Mutating a minibinder against a DUF1223 domain-containing protein

The target is a DUF1223 domain-containing protein from Rhodobacterales.

Target sequence: MRVFKDAALAMGMMIGAATIGLQATSVSAGPITSPVVIELYTSQGCSSCPPADELLAELASHEDVLPLALHVDYWDYIGWKDEFASPAYTNRQKGYAHVGQRRMIYTPQMVIMGREDVVGANVPAVTSLLKKYNDTPAPIAMQLYDEGDSVRLTATAVQELQEGVPHFVQLVRYAPMRTVSIKRGELAGHTLDYANVVSTLEVIHQWDGTGELDLSVSLDDELRSALLIQAGPYGPIVGAAKLD

Starting binder: MREVRRIRLFRDLPAMQPFLDLDGNVLYVFSDGSIYSDSDDDDDEEFIEEVLEFLEENYGYEEL

Co-folded model of the target and the binder:
């Protein structure tokens, strides 16, 4: 009788251990819908930019949009140095122009899904493109796993991606809000709020678009984080995920 | 800065709109339709023509 109890306990422990093991390896998991990515190229020195900055801020409350503000560095002599500016964002804007066979860049400019070049204050055009991409099935399926101080992302192609093209997985860290009192230049005397101000944008992985993408990202204490999955350095965004 | 064109826009611009080429040259388009280059080099015709094409597509204009 004791031997059967010990055997039943061993079987129960094996089943319980397998159940416990499965629960221990899995945090919250869930499929996500890729948001429509908007990259607004803007500047604190740009007197035409506030209407586009305001539109971006309005879009930041929408779960199906990932609006990001990238401050360019080429307004430096118009009276006010933009502390959010980086040559990296100017170079990214130039990269989009080059791939799109354009020879010029401007602010305010929105780049939508790495494909569409739109004047950033053109609300009807932006709204129409948001609807277009919201109605378009994403070419990759993604899941997020909440791991506390980090997030794990898995992704697979559900439509054929271009072979032989590197897909860059880019980590974006951004501030949800920055308020600036502008003291010089054309916007002197204004206090402006900037939504989703990009602090860093870095390629953290290359994926060839085949098999399963599987990676973990540490979260930041102050900034929000997102991933962009982009065909080539300046091509279409095939997916994105807000990590927090 | 040198004035390179003067146009009449059919839709309003902000008081000033800069455009940058890939080499870092700047064109300034003012709401009165004047267009200035920040370059002393007069080898910027392709850049000017691209800005004019953009202005036609987004604002409409006629040359003065």
């Amino acid at each position: 009788m004791r031997v059967f109890k010990d055997a039943a306990l061993a079987m129960g422990m094996m089943i319980g251990a397998a159940t416990i093991g499965l629960q221990a390896t899995s945090v919250s998991a869930g499929p996500i819908t890729s948001p429509v990515v908007i990259e607004l190229y803007t500047s604190q020195g740009c007197s035409s930019c506030p209407p586009a900055d305001e539109l971006l801020a309005e879009l930041a409350s929408h779960e199906d949009v990932l609006p990001l503000a990238l401050h360019v560095d080429y307004w430096d002599y118009i009276g006010w140095k933009d502390e959010f500016a980086s040559p990296a964002y100017t170079n990214r804007q130039k990269g989009y122009a080059h791939v799109g066979q354009r020879r010029m860049i401007y602010t305010p400019q929105m780049v939508i899904m790495g494909r569409e070049d739109v004047v950033g204050a053109n609300v009807p055009a932006v709204t129409s493109l948001l609807k277009k991409y919201n109605d378009t099935p994403a070419p990759i399926a993604m899941q997020l796993y909440d791991e506390g101080d980090s997030v794990r992302l898995t992704a697979t192609a559900v439509q054929e991606l271009q072979e032989g093209v590197p897909h860059f997985v880019q980590l974006v860290r951004y501030a949800p809000m920055r308020t600036v009192s502008i003291k010089r230049g054309e916007l002197a005397g204004h206090t402006l709020d900037y939504a989703n101000v990009v602090s860093t944008l870095e390629v953290i992985h290359q994926w060839d678009g085949t098999g399963e993408l599987d990676l973990s990202v540490s979260l930041d204490d102050e900034l929000r984080s997102a991933l962009l999955i982009q065909a080539g350095p300046y091509g279409p965004i095939v997916g994105a995920a807000k990590l927090d | 800065m040198r004035e390179v064109r003067r146009i009449r826009l059919f839709r309003d611009l902000p008081a000033m709109q800069p455009f940058l080429d890939l080499d870092g040259n700047v064109l300034y388009v003012f709401s009165d339709g004047s267009i200035y280059s920040d370059s002393d080099d007069d080898d910027d015709e392709e850049f000017i023509e691209e800005v004019l094409e953009f202005l036609e597509e987004n604002y409409g204009y006629e040359e003065l």

All structures and effects described here are computed predictions, not measurements, and real binding may differ.

The A15→K variant is predicted to bind more strongly than the starting design, and it becomes the current lead. A15, in a binder loop, has no lasting contact with the target, whereas K15 lies against target E186 and hydrogen-bonds to it through its backbone. A positive charge near that glutamate plausibly helps, although no salt bridge appears.

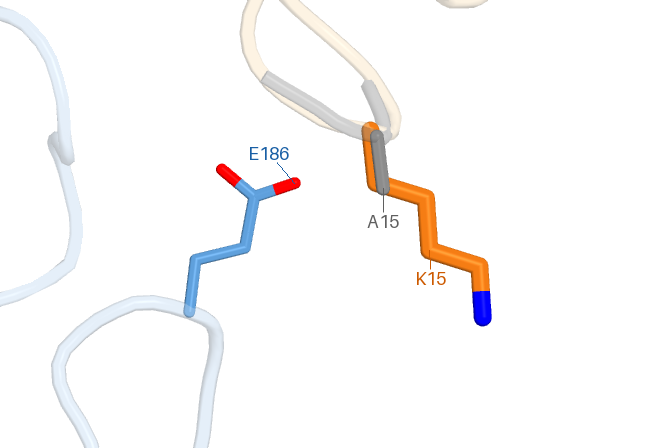
A15→K beside target E186, with the old binder laid onto the new pose, the old side chain gray, the new one orange and the target residue blue. In every panel, a dashed line is a polar contact in that particular model; the text follows the consensus of the predictions, so the two can differ.

With L22→T, predicted binding deteriorates relative to the current lead. The leucine, in the loop after the binder's second strand, rests against target K94, H98 and R103. Threonine keeps only R103, with a backbone hydrogen bond to it. It is probably too short and polar to cover the histidine ring and the aliphatic part of the lysine, and L22 stays.

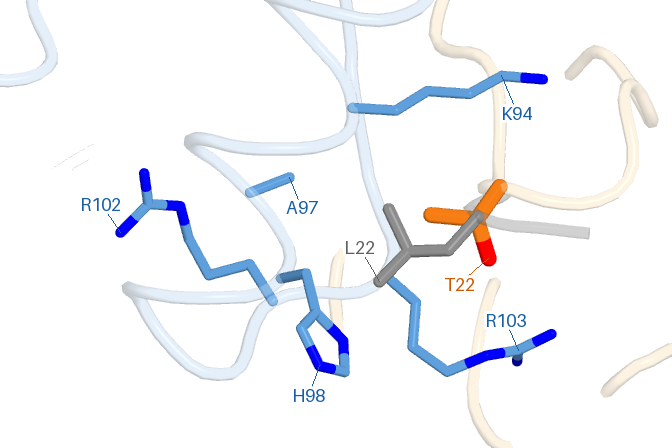
L22→T among target K94, H98 and R103.

The model says K15→Y weakens the interface. Tyrosine makes the same backbone hydrogen bond and contact with target E186, so the contacts alone don't explain the loss. It does fit the idea that the charge matters, since both neutral residues seen here fare worse than lysine, which is kept.

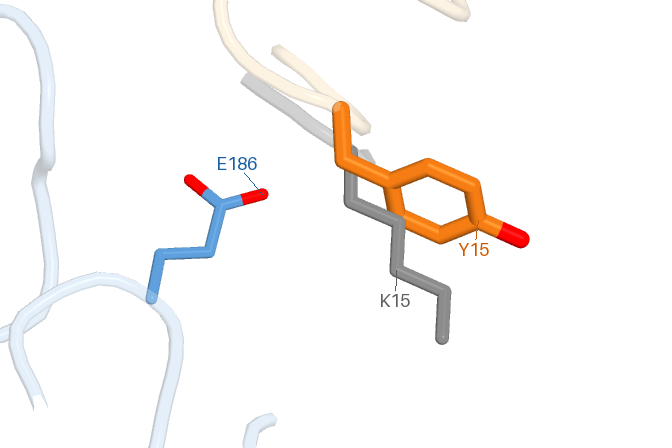
K15→Y beside target E186.

Predicted affinity following Q17→D turns out higher, and this variant becomes the current lead. The position is in the binder's second strand, and both side chains touch target W75. The mutation shortens the side chain and adds a negative charge, but no new contact accounts for the gain.

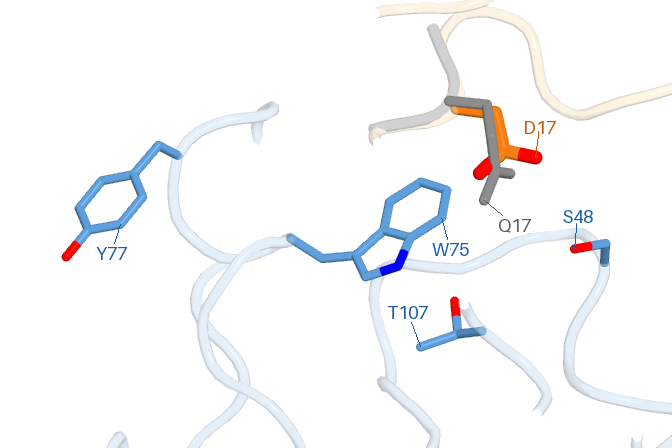
Q17→D near target S48, W75, Y77 and T107.

Together, P18→I and E46→I appear to improve predicted binding, and both are carried forward. In the second strand, I18 meets target Y74, W75 and I78 as the proline did; isoleucine suits both a strand and such a hydrophobic patch. In the binder's helix, I46 gives up the glutamate's salt bridge to target R103 but still leans on that arginine. The salt bridge thus seems dispensable, though I can't divide the credit between the mutations.

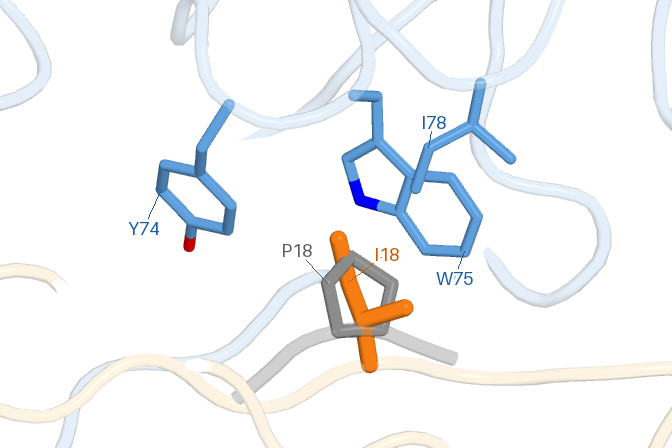
P18→I against target Y74, W75 and I78.

As far as modelled binding goes, V4→I with V26→A is beneficial, and the pair joins the current lead. These positions, in the binder's first and third strands, stay off the target before and after. Elsewhere, binder D44 gains a salt bridge to target R103, and binder E50 reaches target R102 and hydrogen-bonds to the backbone of M104, while binder L22 loses a backbone bond to R103. The effect is presumably indirect, perhaps a change in how the binder settles.

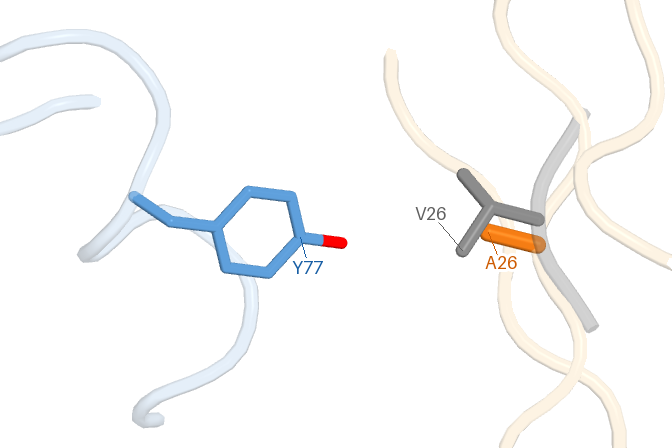
V26→A near target Y77.

It seems from the prediction that the Y28→F variant binds about as strongly as the current lead. Either ring, on the binder's third strand, only grazes target I78, so the hydroxyl probably contributes little. Y28 is retained.

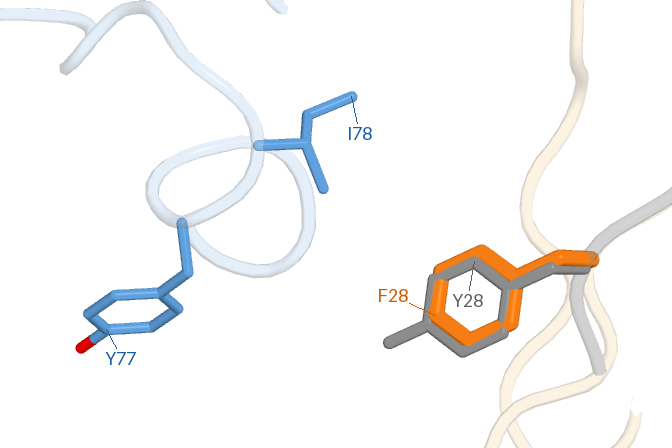
Y28→F near target Y77 and I78.

After D38→S, predicted binding persists essentially unchanged. Neither residue in this binder loop engages the target, which likely explains why removing the charge makes no difference. The current lead keeps D38.

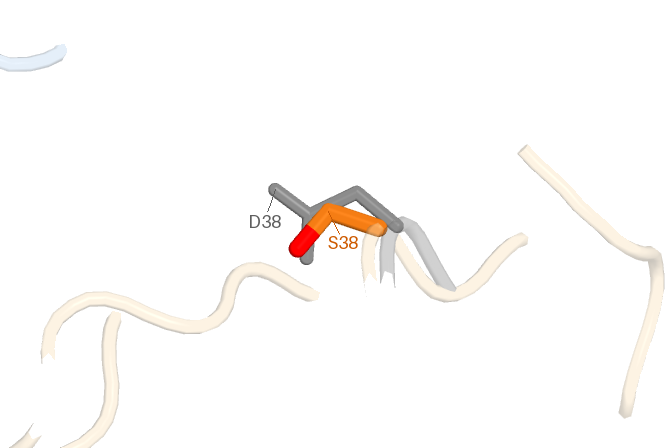
D38→S, with no target residue close enough to be drawn.

In the model, F19→L with D44→E greatly weakens the interface, and neither is kept. Leucine in the second strand still touches target M104 and Y106, but offers them less surface than a flat aromatic ring. In the loop, E44 loses the aspartate's salt bridge to target R103. Binder E50 forms one instead, while losing its contact with target R102 and its bond to the R103 backbone, and binder I46 comes off R103. Either mutation could be responsible.

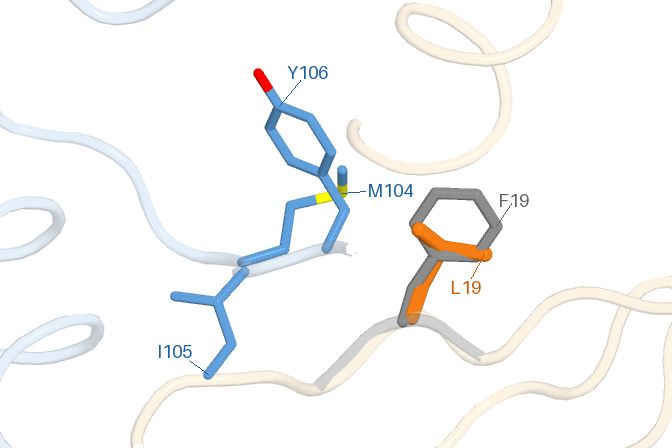
F19→L beside target M104, I105 and Y106.

Computed affinity following L22→Q and D23→V turns out lower, so the current lead stands. Glutamine stays against target K94 and R103 and adds hydrogen bonds to both, but loses H98, as threonine did. Binder position 23 is off the target with either residue. The valine could still contribute to the loss, but I suspect hydrogen bonds are a poor substitute for leucine's nonpolar reach.

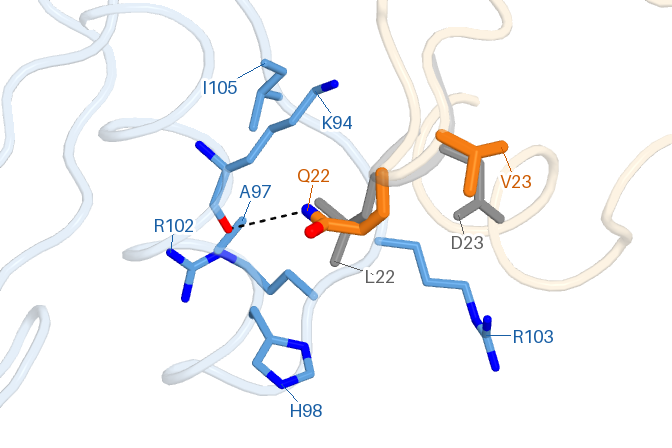
L22→Q and D23→V near target K94, H98 and R103.

F19→V appears to impair predicted binding severely and is dropped. Valine holds on to target M104 but no longer reaches Y106, and the binder's helix loses contacts with M104 from E50 and V51. Here the position is tested alone, and the result suggests that the large ring supports neighbouring contacts as well as making its own. Losing it may also have been enough to explain the leucine variant.

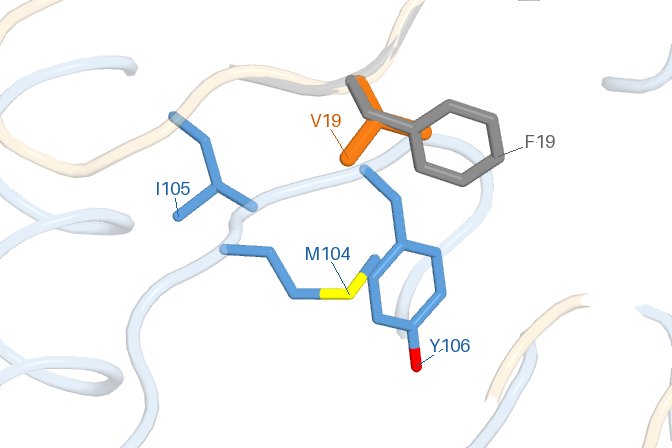
F19→V beside target M104, I105 and Y106.

For predicted binding, the combination of D21→E, L22→F and Y28→E is strongly detrimental and is discarded. In the current lead, binder D21 brushes target K94 and R103, L22 lies against these and H98, and binder Y28 skims target I78. The variant cannot be placed reliably on the target, so there are no new contacts to interpret. Crowding by phenylalanine or an unwelcome charge in the third strand is conceivable, but neither is isolated.

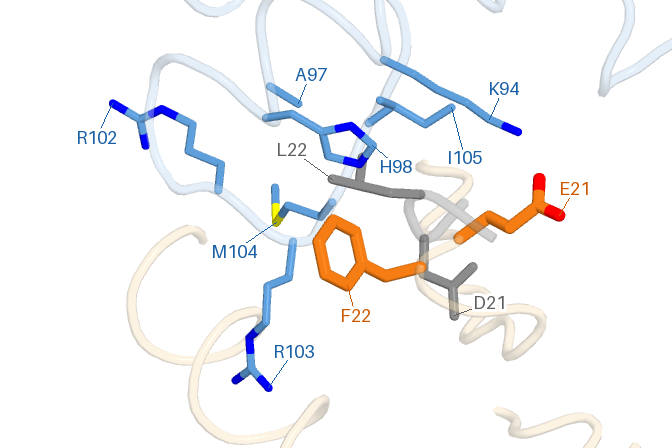
L22→F and D21→E near target K94, H98 and R103.

The variant carrying D12→P, I46→L and I48→V is expected to bind more strongly, and it becomes the current lead. Of these binder positions only 46 meets the target, resting on R103 as before. Binder M16 picks up target E186, while the salt bridge from binder D44 to R103 disappears, so that bridge seems inessential too. Proline may stiffen its loop, and leucine generally suits a helix better than isoleucine, but the contacts single out no cause.

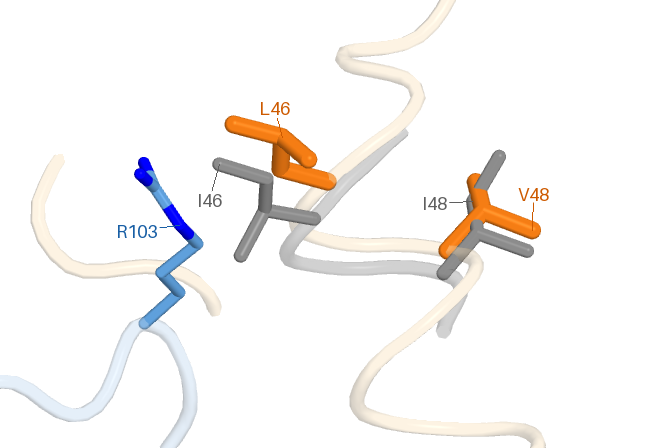
I46→L and I48→V, with target R103.

With D44→Y and F54→G, predicted binding deteriorates sharply, and both are left behind. Binder D44 is by now only marginally in touch with target R103, and tyrosine doesn't engage the target. F54, on the binder's helix, covers target M104, Y106 and V119, all of which glycine loses. Stripping that hydrophobic cover, with a residue that also tends to destabilize helices, is the likelier cause, though it is not tested alone.

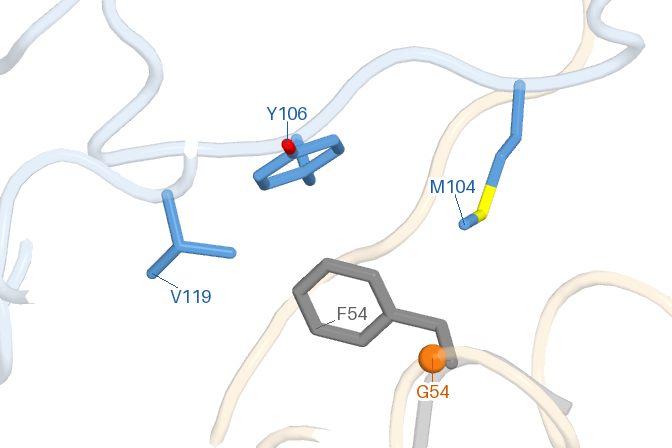
F54→G facing target M104, Y106 and V119.

According to the model, I18→Y with L20→F weakens the interface a great deal, leaving the current lead in place. Y18 still meets target Y74, W75 and I78, and F20 keeps target Y74 and I105, including the backbone hydrogen bond to I105. Binder V51 loses target M104, but that hardly explains so large a drop. The rings may simply be too bulky for neighbouring sites on the same face of the strand.

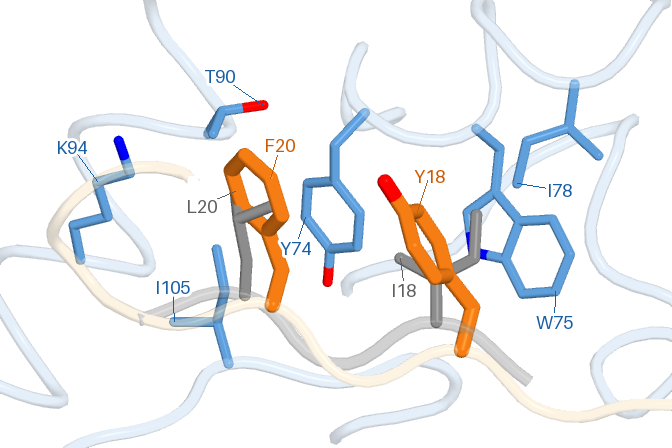
L20→F and I18→Y against target Y74, W75, I78 and I105.

Predicted affinity following L46→F turns out about the same, and L46 stays. Both side chains lie against target R103 from the binder's helix. This site seems to accept nonpolar residues of different shapes, with no evident reward for a ring beside the arginine.

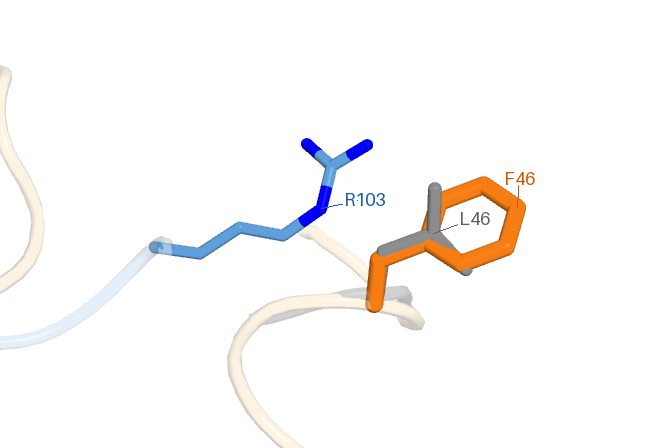
L46→F beside target R103.

L22→V with L46→V appears to impair modelled binding, and neither is adopted. V46 still touches target R103. V22 keeps target K94 and R103 and gains a backbone hydrogen bond to the latter, but it too falls short of H98. Binder D23 and D44 form salt bridges to R103 without rescuing the variant. V46 may share the blame, but the pattern matches the threonine and glutamine variants at position 22.

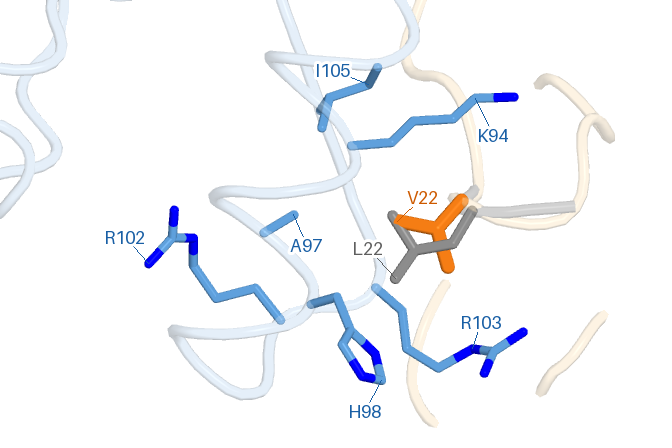
L22→V among target K94, H98 and R103.

It seems that the F54→I variant binds about as strongly as the current lead in the prediction, and F54 is retained. Isoleucine covers the same target M104, Y106 and V119. Binder E57 gains target V119 and a hydrogen bond to N122, while binder F19 and V51 slip off M104, changes that may roughly cancel. Set beside the glycine variant, this suggests that position 54 needs hydrophobic bulk but not necessarily a ring.

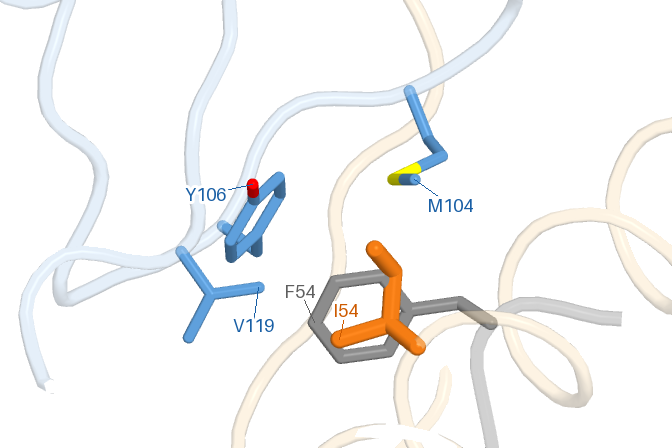
F54→I facing target M104, Y106 and V119.

The best design overall is therefore the lead established by D12→P, I46→L and I48→V, which also carries V4→I, A15→K, Q17→D, P18→I and V26→A. It is predicted to bind far better than the starting design, with a confidently modelled interface.

Final binder: MREIRRIRLFRPLPKMDIFLDLDGNALYVFSDGSIYSDSDDDDDELFVEEVLEFLEENYGYEEL

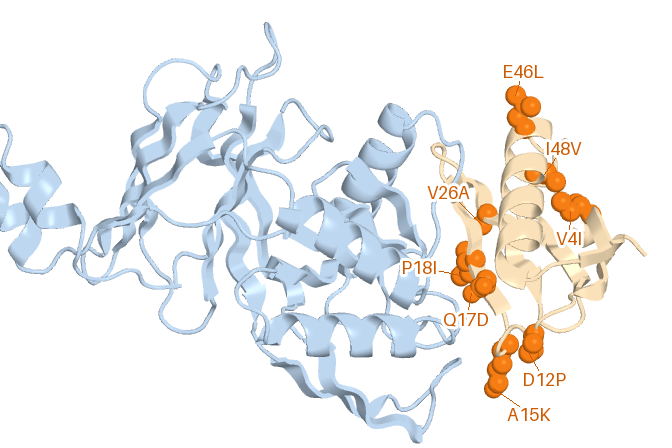
The whole final complex, with the target pale blue, the binder pale orange and the side chains that differ from the start as orange spheres.

For this target, the predictions favor a binder whose second strand hydrogen-bonds to the backbone of target I105, with well-sized hydrophobic side chains around it. Binder I18 and L20 serve the patch formed by target Y74, W75, I78 and I105, and binder F19 supplies a ring against target M104 and Y106. Leucine is preferred at binder position 22, spanning target K94, H98 and R103. From the helix, position 54 needs a sizeable nonpolar residue over target M104, Y106 and V119, position 46 takes leucine or phenylalanine against target R103, and binder F47, E50 and V51 complete the cover of M104. At the edge, the predictions favor binder K15 near target E186 and binder D17, which hydrogen-bonds to target S48 in the final model.

They argue against shrinking binder F19, making L22 shorter or more polar, putting aromatic rings at both 18 and 20, and probably against emptying position 54. Extra salt bridges to target R103 bring no consistent predicted benefit and are a poor trade for hydrophobic fit.